Side-Chain Chemistry at a Nanobody Interface with ClpS

The site considered here on ClpS, the ATP-dependent Clp protease adapter protein of Escherichia coli, poses a mixed chemical problem. Its helices present nonpolar side chains among polar ones, while an adjoining loop carries aspartates and backbone groups that need hydrogen-bond partners once water is displaced. The binder that must accommodate both is a 126-residue nanobody. All structures and binding effects described here come from computational prediction, not laboratory measurement.

Target sequence: MGKTNDWLDFDQLAEEKVRDALKPPSMYKVILVNDDYTPMEFVIDVLQKFFSYDVERATQLMLAVHYQGKAICGVFTAEVAETKVAMVNKYARENEHPLLCTLEKA

Starting nanobody: QVQLVETGGGLVQPGGSLRLSCTASGFTSGRYLSNWVRQAPGKGLEWLSGIDDNLGFTYYADSVKGRFTISRDNAKNTLYLQMNSLQPDDTAVYFCAKGTFGRFGPPRGVGGLDYWGQGTQVTVSS

Numbering is sequential along each chain and follows no antibody scheme. Target residues are marked as belonging to ClpS or the target; all others are the nanobody's. Each round mutates the current lead, which is initially the starting design.

Round 1. Y59T replaces a CDR2 tyrosine that hydrogen-bonds to the backbone of ClpS Q60 and rests against target L63, A64 and Y67. Here the mutation lowers predicted binding and is dropped. The mutant cannot be placed reliably on the target. Threonine keeps a hydroxyl, but probably lacks the reach and broad ring surface needed to span this helix.

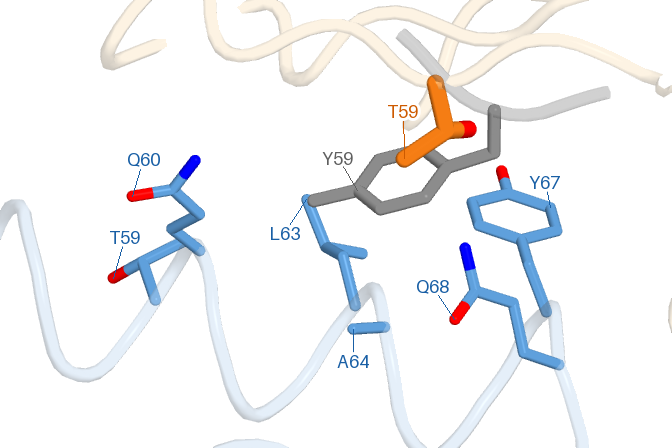
Y59T near ClpS Q60, L63, A64 and Y67, with the old side chain gray, the new one orange and target residues blue. Dashes in these pictures mark polar contacts in a single prediction; the text follows the consensus of the predictions, so the two can differ.

Round 2. L33G removes a CDR1 side chain that lies against ClpS M40 and L63. Given this mutation, predicted binding drops sharply, so leucine stays. No dependable binding geometry emerges. Glycine probably leaves a gap between two nonpolar target residues, and may also loosen the nanobody backbone.

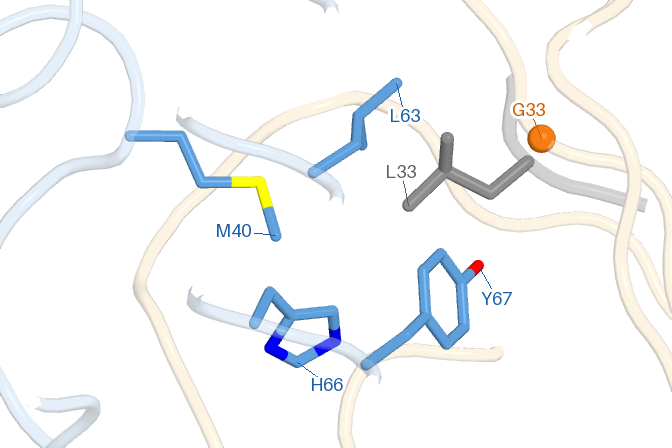
L33G with ClpS M40, L63, H66 and Y67.

Round 3. F57Q/R103H/P107T alters residues that touch ClpS Q60, Y37 and Y67, respectively; R103 also hydrogen-bonds to the backbone of target Y37. Versus the current lead, the variant is predicted to bind worse and is set aside. Q57 gains a hydrogen bond to target Q60, but H103 lies along target Y37, T38 and P39 without the arginine's bond. T107 only grazes target H66, to which G105 loses its hydrogen bond. The losses may outweigh the gains, although no single mutation can be blamed.

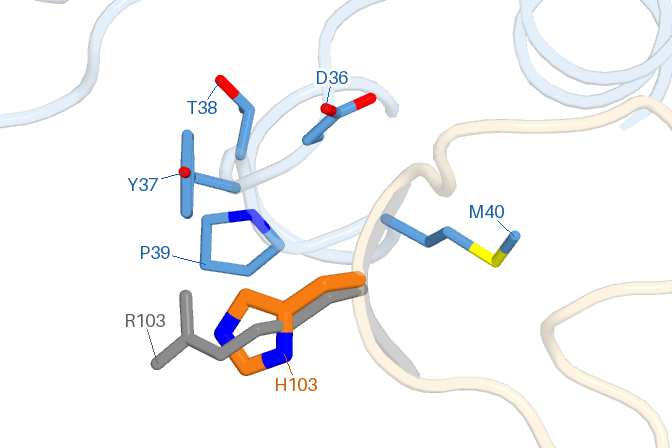
R103H beside ClpS Y37, T38 and P39.

Round 4. F104Y/R108T changes two CDR3 residues. F104 nestles among ClpS N34, D35, M40, V43, M62, V65 and H66, with a main-chain hydrogen bond to target T38, whereas R108 only brushes target Y67. The pair is a probable impairment to modelled binding and is not kept. The nanobody shifts, leaving Y104 along target loop residues D36 to P39 and breaking the backbone bond between G102 and target M40. The largely nonpolar pocket may not accept the added hydroxyl, though that mutation is not tested alone.

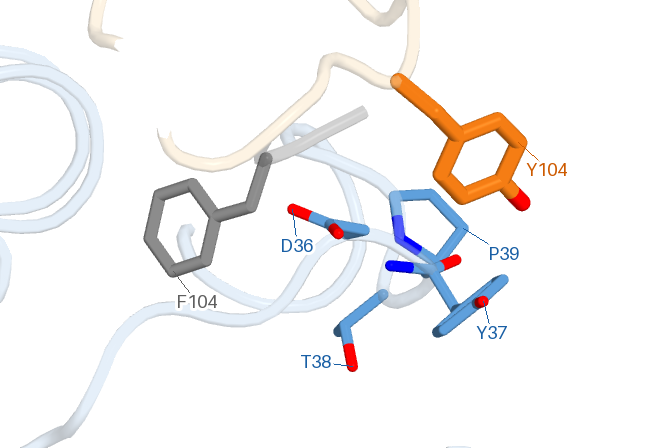
F104Y with ClpS D36 to P39, the old binder superimposed on the new pose.

Round 5. F104T exchanges the same pocket-filling phenylalanine for a small, branched, polar residue. The net result is poorer predicted binding, and the current lead stands. T104 hydrogen-bonds to the backbone of ClpS D36 and touches target Y37, T38 and P39, while G102 again loses its backbone bond. Contacts along the loop apparently cannot make up for leaving the pocket.

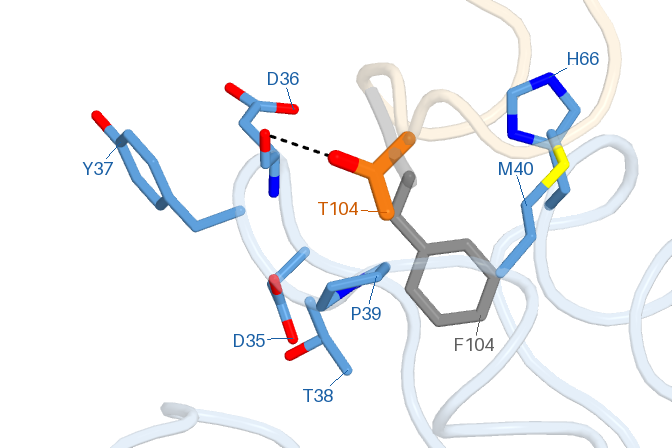
F104T with ClpS D35 to M40 and H66.

Round 6. F57Y adds a hydroxyl to the CDR2 ring that leans on ClpS Q60. Placed in the current lead, it shifts predicted binding unfavorably and is discarded. Y57 keeps the same contact, while R31 gains a salt bridge to target E41 and F101 reaches target L63. These contacts do not explain the decline.

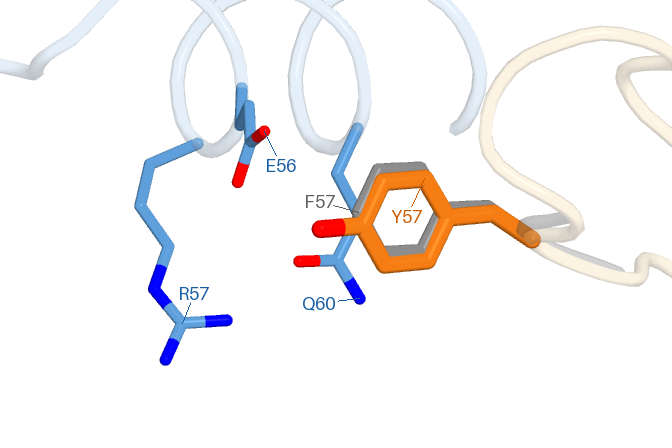
F57Y near ClpS E56, R57 and Q60.

Round 7. L55R puts a positive charge where a CDR2 leucine meets ClpS E56 and T59. Here the mutation keeps predicted binding about steady and is not adopted. R55 preserves both contacts and forms a salt bridge with target E56, but G105 loses its bond to target H66 and P107 its packing against target Y67. The ion pair may do little more than repay these losses and the cost of shedding water.

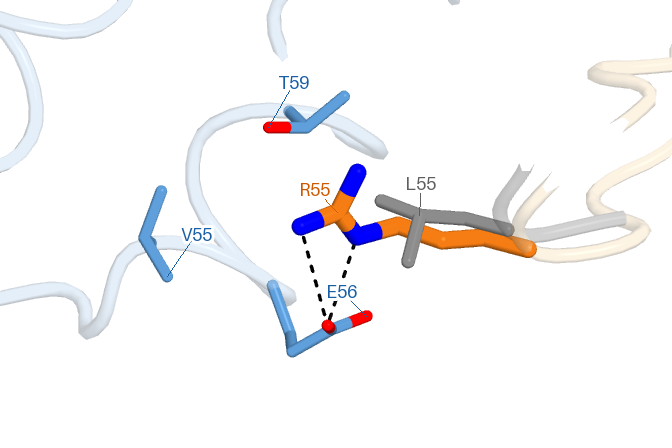
L55R beside ClpS V55, E56 and T59.

Round 8. P107R/R108Q/L113F changes a proline that rests on ClpS Y67, an arginine that skims the same residue, and a leucine with no persistent target contact. Given these mutations, predicted binding rises slightly, and the variant becomes the current lead. R107 makes only glancing contact with target H66, Y67 and Q68, while Q108 and F113 have no stable partner on ClpS. The contacts neither explain the small gain nor assign it to one mutation.

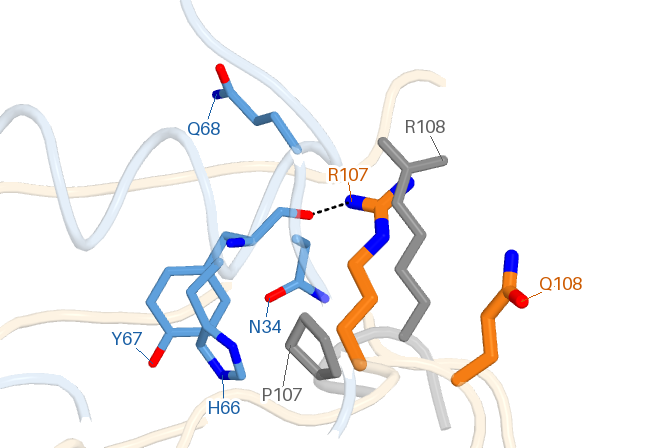
P107R/R108Q with ClpS N34, H66, Y67 and Q68.

Round 9. R103I/F104R replaces the pocket phenylalanine and the preceding arginine, which touches ClpS Y37 and P39 and bonds to the former's backbone. Versus the current lead, this variant is predicted to bind far worse and is rejected. Its position on ClpS is too uncertain for contacts to be assigned. The cost of burying a charge among methionines and valines is a plausible cause, although R103I may contribute.

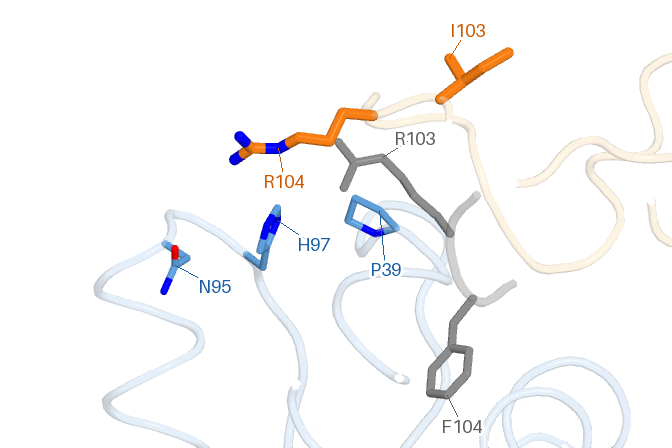
R103I/F104R with ClpS P39, N95 and H97, the old binder superimposed on the new pose.

Round 10. F104M/P106S substitutes the pocket phenylalanine and a proline that now lies against ClpS D36. The pair is a probable improvement in modelled binding and is carried forward. M104 retains the main-chain bond to target T38 and fits among target T38, M40, V43, M62, V65 and H66, while the S106 backbone hydrogen-bonds to target D36. Flexible, nonpolar methionine may adapt well to the cavity, and serine has a backbone NH that proline lacks. Either or both could account for the gain.

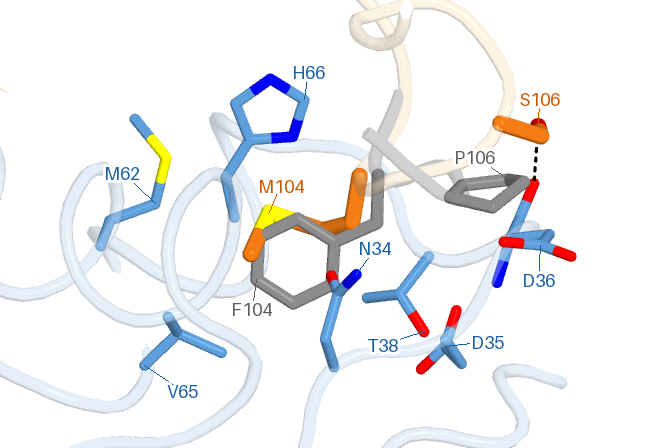
F104M/P106S with ClpS D36, T38, M62, V65 and H66.

Round 11. G102W places a bulky indole on a glycine whose backbone pairs with that of ClpS M40. The net result is poorer predicted binding, so glycine remains. W102 keeps the hydrogen bond but adds no target contact of its own, and packing elsewhere is rearranged. The loop may depend on glycine's small size or conformational freedom.

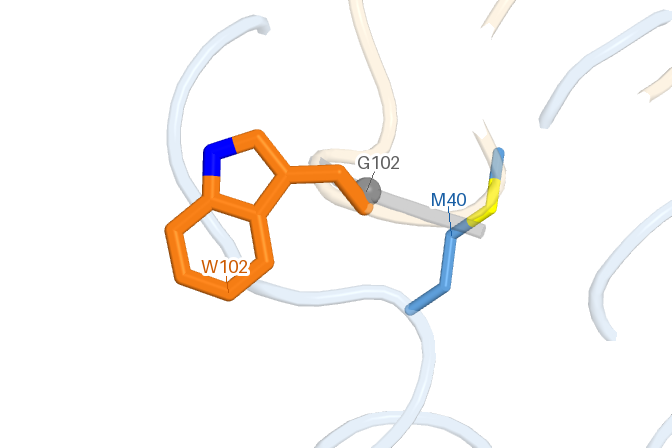
G102W beside ClpS M40.

Round 12. Q108I makes a CDR3 residue with no lasting target contact hydrophobic. Placed in the current lead, it leaves predicted binding about where it was, and glutamine is retained. I108 is likewise unengaged, which suggests that added nonpolar surface achieves little without a partner to cover.

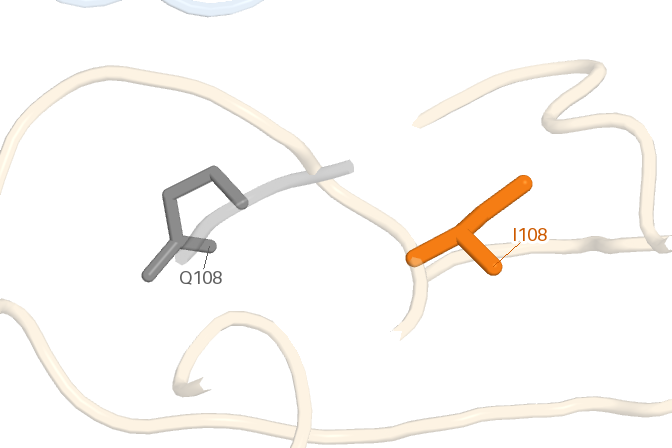
Q108I, the old binder superimposed on the new pose, with no target residue near enough to draw.

Round 13. R31Q neutralizes a CDR1 arginine that makes marginal contact with ClpS T59. Here the mutation lowers predicted binding and is dropped. Q31 has no consistent target contact, while F57 gains one with target E56. So small a change in contacts explains little, although the arginine may offer longer-range attraction to this acidic site.

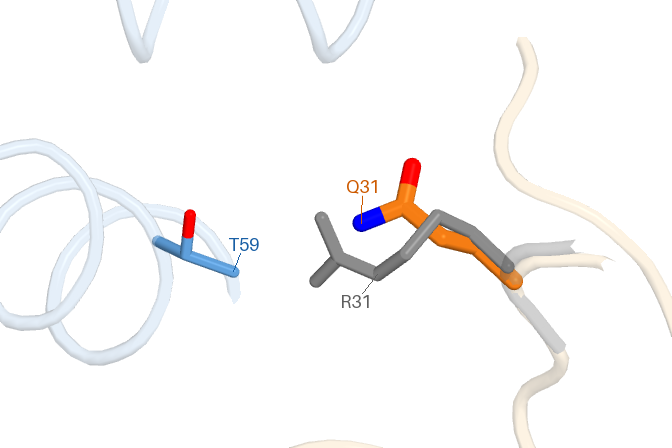
R31Q near ClpS T59.

Round 14. R31F/M104P/S106P replaces that same arginine, the methionine in the pocket, and the serine bonded to ClpS D36. Given these mutations, predicted binding drops steeply, and none is kept. The complex has no trustworthy arrangement. Proline at 104 has neither methionine's reach nor a backbone NH, making it a likely contributor, but the three effects cannot be separated.

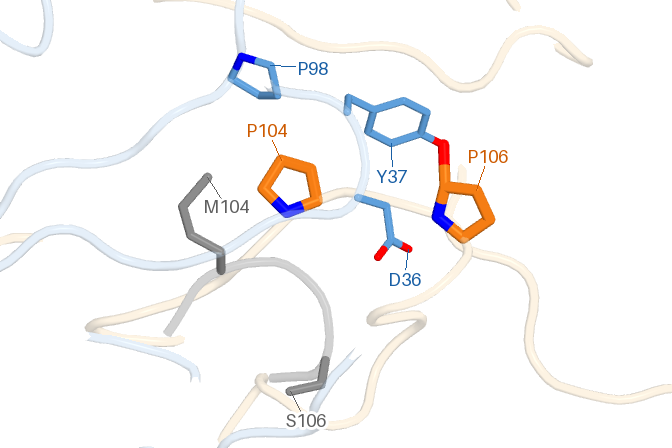
M104P/S106P with ClpS D36, Y37 and P98, the old binder superimposed on the new pose.

Round 15. N35M/R103V replaces two hydrogen-bonding residues, whose partners are ClpS Y67 and the backbone of target Y37, respectively. Versus the current lead, the variant is predicted to bind about equally well and is not adopted. M35 scarcely reaches target Y67, V103 lies against target Y37 and T38, and CDR2 contacts are redistributed. Both hydrogen bonds appear dispensable in this combination, perhaps because new packing compensates.

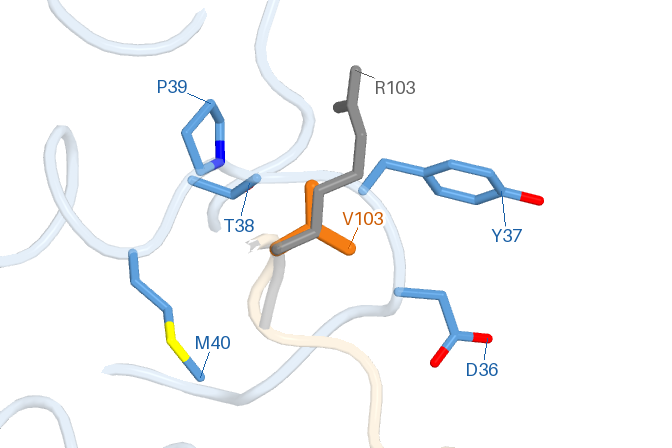
R103V beside ClpS D36 to M40.

Round 16. G99E introduces a carboxylate at a CDR3 glycine with no regular target contact. The mutation is a probable improvement in modelled binding and joins the current lead. E99 hydrogen-bonds to ClpS H66, while F57 gains contact with target E56 and F101 with target I44. Glutamate probably helps by offering an acceptor to the histidine that borders the pocket.

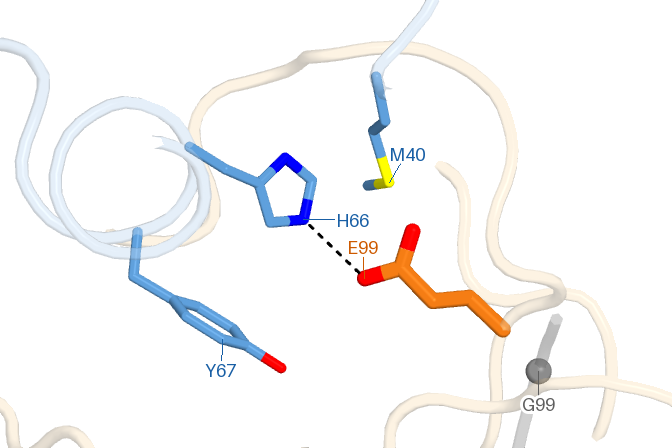
G99E with ClpS M40, H66 and Y67.

Round 17. V110G removes a CDR3 side chain that has no sustained contact with ClpS. The net result is improved predicted binding, and the mutation is kept. G110 remains unengaged, but Q108 now hydrogen-bonds to the backbone of target Y67. The benefit is probably indirect, with glycine letting the loop settle against the target.

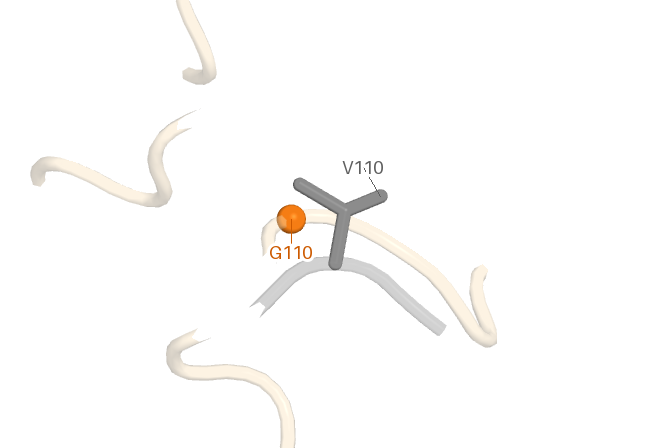
V110G, with no target residue near enough to draw.

The best design is the product of round 17, carrying G99E/F104M/P106S/P107R/R108Q/V110G/L113F. It is predicted to bind far better than the starting nanobody, and its interface is modelled with confidence.

Final sequence: QVQLVETGGGLVQPGGSLRLSCTASGFTSGRYLSNWVRQAPGKGLEWLSGIDDNLGFTYYADSVKGRFTISRDNAKNTLYLQMNSLQPDDTAVYFCAKETFGRMGSRQGGGGFDYWGQGTQVTVSS

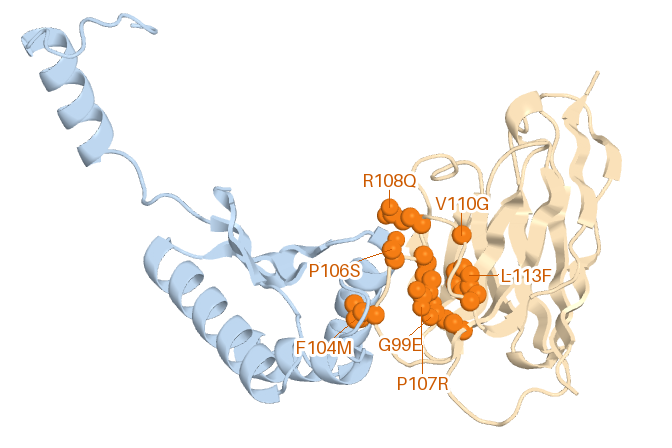
The whole final complex, with ClpS pale blue, the nanobody pale orange and side chains that differ from the start shown as orange spheres.

The predictions favor a nonpolar side chain at nanobody position 104, seated among ClpS M40, V43, M62 and V65. Phenylalanine fits, and methionine together with S106 does better. Around this anchor, the backbone of residues 102 and 104 to 106 hydrogen-bonds to target M40, T38, D35 and D36, while glutamate at 99 engages target H66. A second patch, centered on target L63, calls for nonpolar bulk at 33 and tyrosine at 59. Phenylalanine is preferred at 57, arginine at 31, and glycine at 102 and 110, whereas 55, 103 and 108 tolerate some substitution in the backgrounds tested.

The predictions disfavor variants with a polar, charged or proline residue at 104, a bulky residue at 102, or shortened side chains at 33 and 59. An added hydrogen bond or salt bridge does not assure a predicted gain, and appears most useful when the pocket stays filled and the surrounding backbone bonds remain intact.